# A nanobody against a thioredoxin-like fold protein

Our starting design is a nanobody that lays all three CDR loops across a mostly helical face of its target, a thioredoxin-like fold domain-containing protein from Betaproteobacteria.

Here is the target: MRPPLPVALLFTTSGCPHCPGVKAALNTLLQEGAIASLETADASDDAKRAQALGVKSVPWFRIGEFEFEGAMTLGEMRMWATRAASASGLRDYFFEMLKSGRRGKVEDMIRADPQRSIALVDLMRDPEASMAIRLGIGAVLEEFQGSAIAAPMTPKLAELLHDPDPRNRADAAHFLSLIGDAEALKLLRGCLDHPDPEVREIAYDALSNPPS

And here is the starting nanobody: QVQLQESGGGLVQAGGSLRLSCAASERVLRHVGMGWFRQGPGKEREFAAAISRVGRTTYYADSVKGRFTISRDNDKNTVYLQMNSLKPDDTAVYYCAALATGTLDSLRPQEEYDYWGQGTQVTVSS

All structures and outcomes here are computed, and none has been checked by experiment. Numbering is sequential along each chain, with no antibody scheme, so anything beyond 126 is the target's.

In CDR1, Val28 and Val32 rest on the target's Met131–Leu135 patch, while Arg30 and His31 meet its Glu142. In CDR2, Arg53 pairs with Asp171, and Ser52, Val54, Arg56 and Thr57 gather around Glu201. CDR3 touches Met131, Leu135 and Arg167. Each trial starts from the best design so far and is compared with it.

## CDR2 and its neighbouring loops

We begin with S52K/T103D, and the predicted verdict is an impaired binder. The nanobody's Ser52 hydrogen-bonds to Glu201, and its Thr103 grazes the surface near Glu198. The variant cannot be placed reliably, so we can only infer: lysine may be too long to replace serine, or aspartate may be repelled by Glu198.

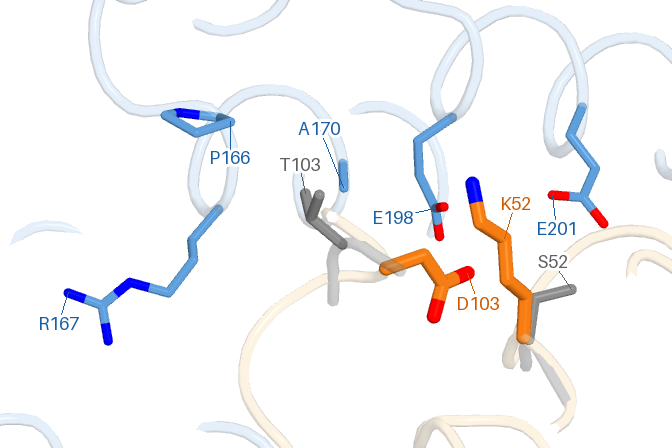
S52K/T103D overlaid on the earlier pose near Glu198 and Glu201, with old side chains gray, new ones orange and target residues blue. These views use one predicted model apiece and draw its polar contacts as dashes; the text follows the consensus of the predictions, so the two can differ.

Assuming the binder acquires V32I/R53D, the complex is expected to be much less stable. Val32 sits against Met131 and Leu135, and Arg53 forms a salt bridge with Asp171. The new pose is uncertain, but putting one acid opposite another is a plausible cause, and isoleucine may add crowding.

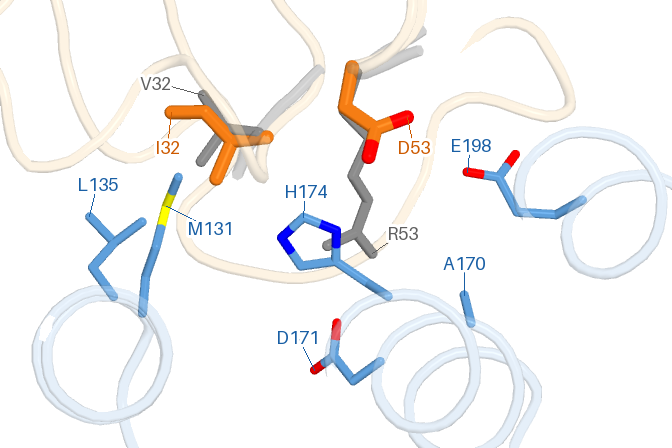
V32I/R53D overlaid on the earlier pose, with Met131, Leu135, Asp171 and His174.

R30N/R53N is a large predicted loss for binding. These arginines pair with the target's Glu142 and Asp171, and asparagine has neither their charge nor their reach. Again no dependable pose emerges, which suggests that at least one salt bridge helps anchor the nanobody.

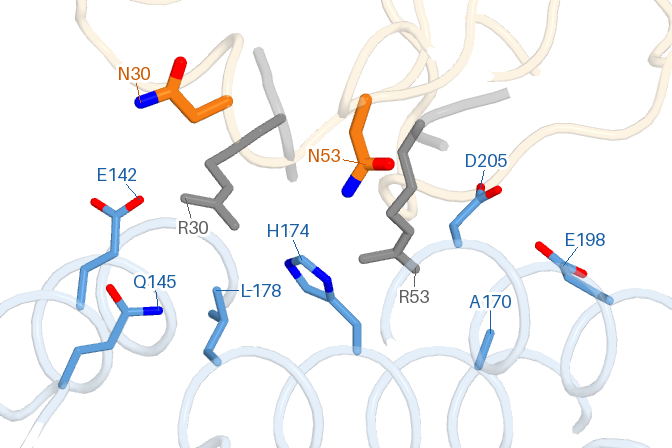
R30N/R53N, with the target's Glu142, His174 and Asp205.

Should V54N/R56H be made, modelled recognition deteriorates sharply. Val54 lies against Glu201, Ile202 and Asp205, and Arg56 against Glu201 and Tyr204. The variant's placement is doubtful; perhaps asparagine fits less snugly, or histidine, shorter and mostly neutral, serves this acidic helix poorly.

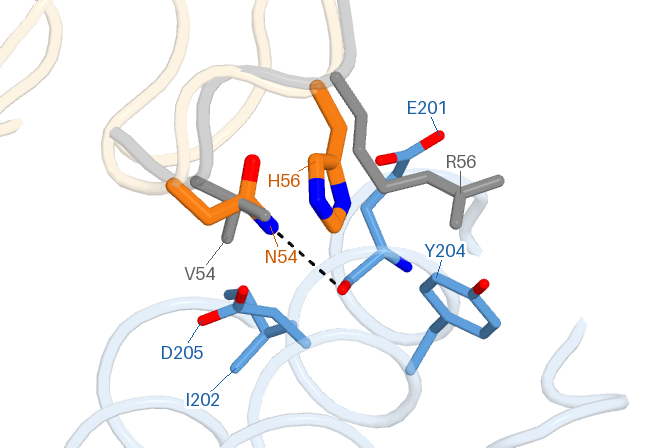
V54N/R56H, with the target's Glu201, Ile202, Tyr204 and Asp205.

For T57K/D114I, the computed verdict is detrimental. Thr57 makes backbone and side-chain hydrogen bonds to Glu201, whereas lysine merely leans on it. Ile114 keeps the aspartate's contact with Met131, and His31 picks up Leu178. The lost hydrogen bonds are the likelier cost: an opposite charge nearby does not guarantee a salt bridge.

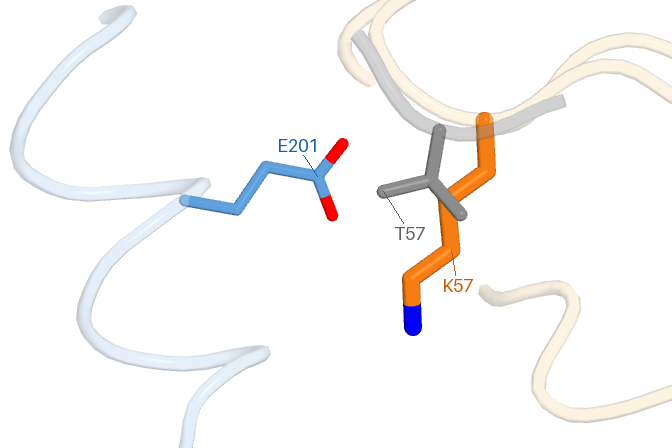
T57K beside the target's Glu201.

## CDR3 beside Arg167 and Glu198

The T101V/G102V variant shows better predicted binding. Val101 keeps threonine's contact with Arg167 and adds Glu198. Gly102 only brushes the target, but Val102 hydrogen-bonds to Glu198 through its backbone, and the nanobody's Ala100 moves from Met131 to Arg167. The branched valines may steady the loop against the carbon stems of these charged residues. We carry both forward.

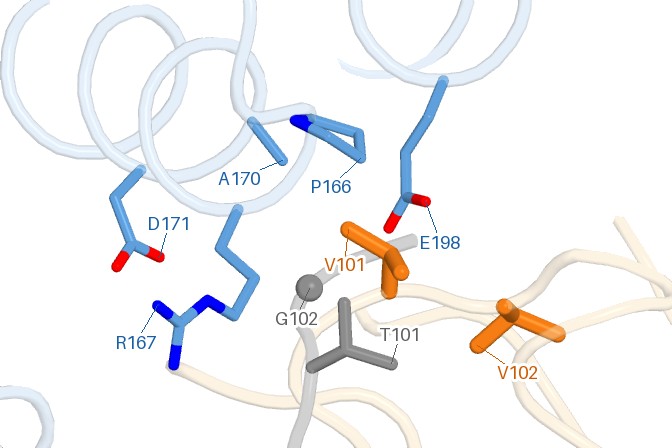
T101V/G102V, with the target's Pro166, Arg167 and Glu198.

## Around Glu142, Glu201 and Met131

Next comes H31L/V54Y, predicted to be a severely impaired binder. His31 hydrogen-bonds to Glu142, His174 and the backbone of Gly138. Leucine cannot, and settles against Met131, Arg134, Leu135 and His174. Tyr54 loses valine's contact with Glu201. The whole pose shifts, and Arg27 replaces Arg30 opposite Glu142. The new nonpolar contacts apparently cannot repay the disruption.

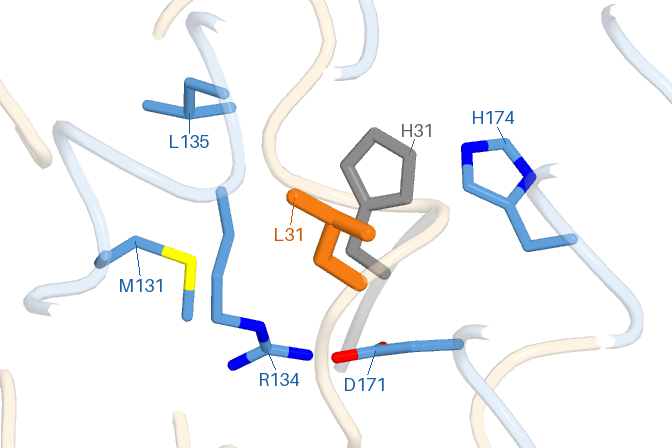
H31L, with the earlier binder overlaid on the new pose, near Met131, Arg134, Leu135 and His174.

With R30D/V54P, we expect a far less stable complex. Arg30's salt bridge to Glu142 disappears, leaving an aspartate that just skims His174. Pro54 still meets Glu201 and Asp205 but lets go of Ile202. Charge reversal is an obvious suspect, though proline may also strain CDR2.

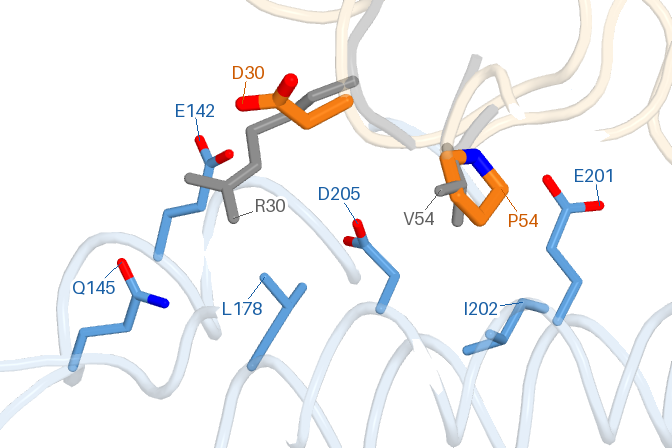
R30D/V54P, with the target's Glu142, Glu201, Ile202 and Asp205.

G55D/D114G is a heavy loss for modelled binding. Gly55 lies just at the edge of Glu201, and aspartate there finds no lasting partner. Gly114 gives up most of the contact with Met131, and Val101 loses Glu198. An extra acid near Glu201, a looser CDR3, or both could be responsible.

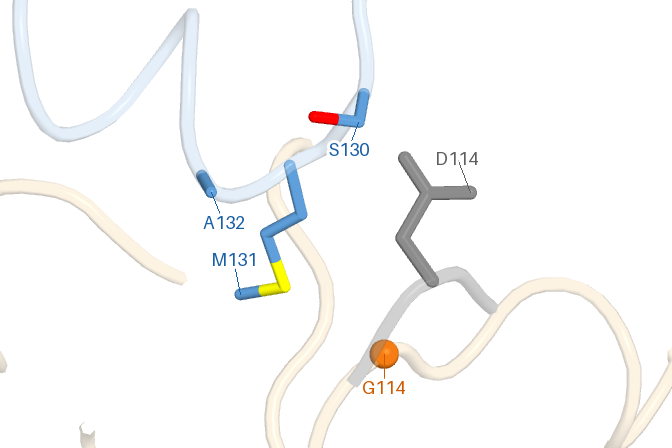
D114G, with the target's Ser130, Met131 and Ala132.

Should A100I/E112Y be made, predicted recognition continues about as before. Ile100 trades alanine's contact with Arg167 for Met131 and Arg134, while position 112 stays clear of the target either way. The nanobody gains contacts with Gln145, Asp205 and Glu198, but loses Val102's hydrogen bond and Tyr115's hold on Ala132 and Leu135. These seem to cancel, and we keep neither mutation.

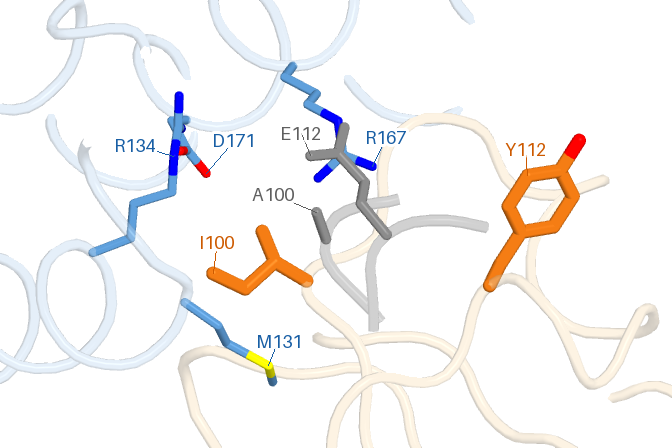
A100I/E112Y, with the target's Met131, Arg134 and Arg167.

The computed verdict on R53S/V101H is strongly detrimental. Serine is too short and uncharged to reproduce Arg53's bridge to Asp171 or its cover of Ala170 and His174. Histidine may also crowd Val101's place by Arg167 and Glu198. With no trustworthy pose, both explanations remain tentative.

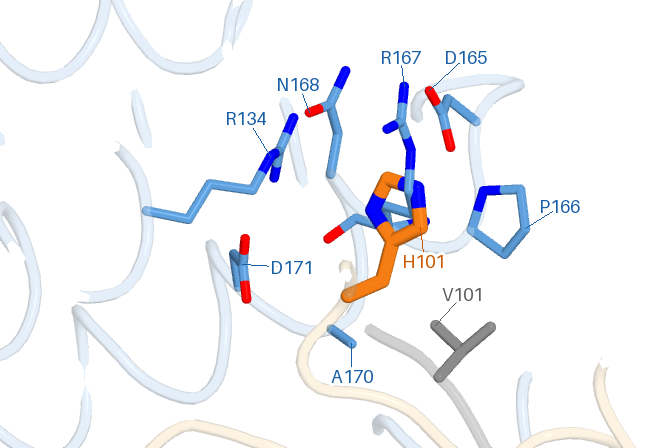
V101H overlaid on the earlier pose, near Pro166, Arg167 and Asp171.

The R30K/H31V variant shows much poorer predicted binding, and its pose is unresolved. Lysine keeps the charge that Arg30 offers Glu142, but valine's side chain can make none of His31's hydrogen bonds. As with leucine, losing that network may be the trouble, though we cannot clear lysine.

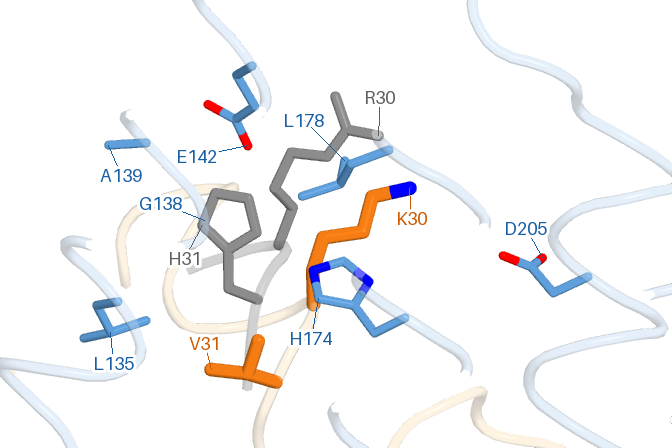
R30K/H31V, with the target's Gly138, Glu142 and His174.

## The CDR2 hydroxyls and the base of CDR3

Now take T57S/Y115H, where the prediction is an improved binder. Ser57 keeps threonine's hydrogen bond to Glu201 and adds one from its backbone. Tyr115 covers Met131, Ala132 and Leu135; histidine keeps only Met131, but the framework's Val2 now reaches Leu135. Arg56 also gains a salt bridge to Asp205. The smaller side chains may let the nanobody settle more closely, and both stay.

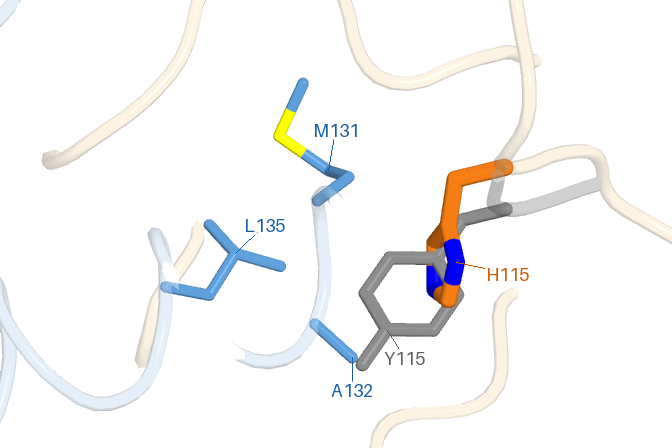
Y115H, with the target's Met131, Ala132 and Leu135.

Assuming the binder acquires V54T/Q110P, the modelled complex becomes more stable. Threonine keeps valine's shape and its contacts with Glu201 and Asp205, while adding Ile202 and a hydrogen bond to Glu201. Arg56 lies closer against Asp205, although Ser57 loses its backbone bond. Neither Gln110 nor Pro110 steadily touches the target, so any contribution there is probably indirect. Both mutations go forward.

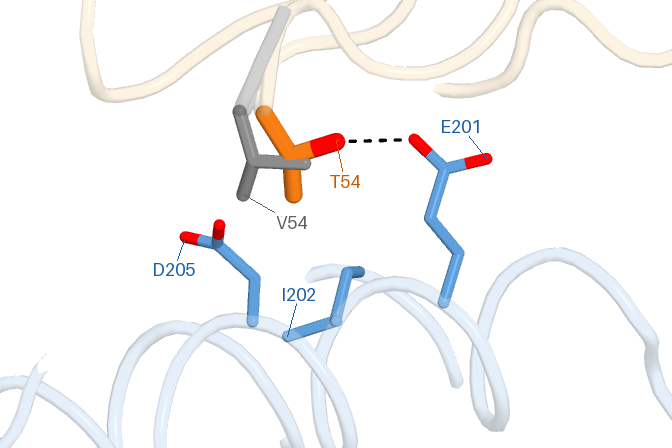
V54T, with the target's Glu201, Ile202 and Asp205.

T54V/D114E is a large predicted loss for binding. Restoring valine removes position 54's hydrogen bond to Glu201 and its contact with Ile202, while Arg53 slips off Ala170. Glu114 preserves the aspartate's contact with Ser130 and hydrogen bond to the Met131 backbone. Despite a few new contacts elsewhere, this points toward the value of Thr54's hydroxyl, without isolating it.

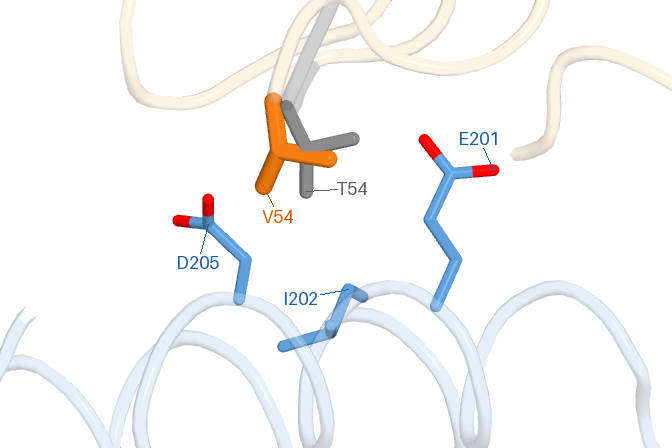
T54V, with the target's Glu201, Ile202 and Asp205.

Should E26R/H115K be made, recognition is expected to deteriorate. The nanobody's Glu26 now pairs with the target's Arg103, and its His115 rests on Met131 and Ala132. Neither replacement holds a steady contact. CDR3 gains a bridge from Asp105 to Arg167 but loses contacts with Glu198. Like charges probably keep Arg26 away, and lysine seems a poor substitute for a flat ring.

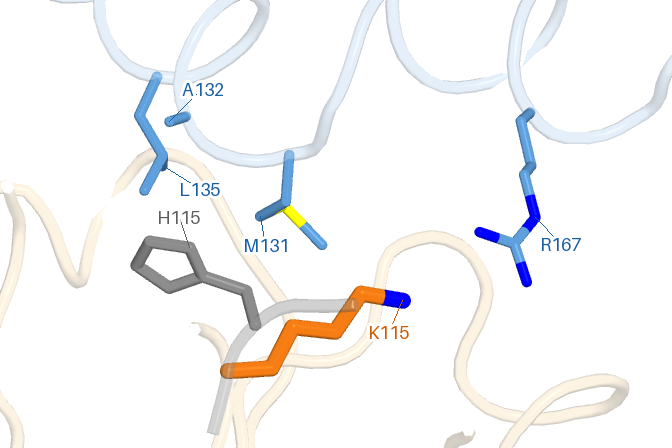
H115K, with the target's Met131, Ala132 and Leu135.

## The whole interface

The best design overall carries V54T/T57S/T101V/G102V/Q110P/Y115H. Its predicted interface is confident and far better than the starting one.

Here is its sequence: QVQLQESGGGLVQAGGSLRLSCAASERVLRHVGMGWFRQGPGKEREFAAAISRTGRSTYYADSVKGRFTISRDNDKNTVYLQMNSLKPDDTAVYYCAALAVVTLDSLRPPEEYDHWGQGTQVTVSS

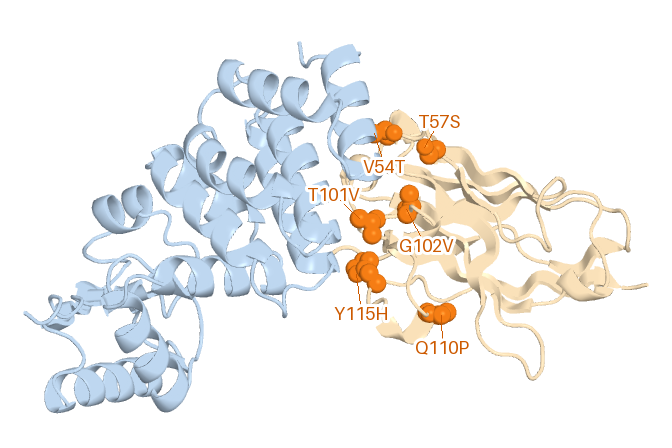
The final complex, with the target pale blue, the nanobody pale orange and the changed side chains as orange spheres.

So what does this target want? Mutations came in pairs, so individual preferences are inferences. The predictions favor arginines at nanobody positions 30, 53 and 56, facing the target's Glu142, Asp171 and Asp205, and a histidine at 31 bonding to Gly138, Glu142 and His174. Around Glu201, they favor small hydroxyl side chains at 52, 54 and 57.

They also favor valines at 101 and 102, where CDR3 offers its backbone to Glu198. The Met131–Leu135 patch suits compact nonpolar residues at 2, 28 and 32, with aspartate at 114 and histidine at 115 alongside. At the rim, Glu26 complements the target's Arg103.

They argue against removing the anchoring arginines, making position 31 nonpolar, or bringing acids toward the target's acidic residues. They also discourage lysine in place of the hydroxyls at Glu201, where well-placed hydrogen bonds appear to matter more than added positive charge.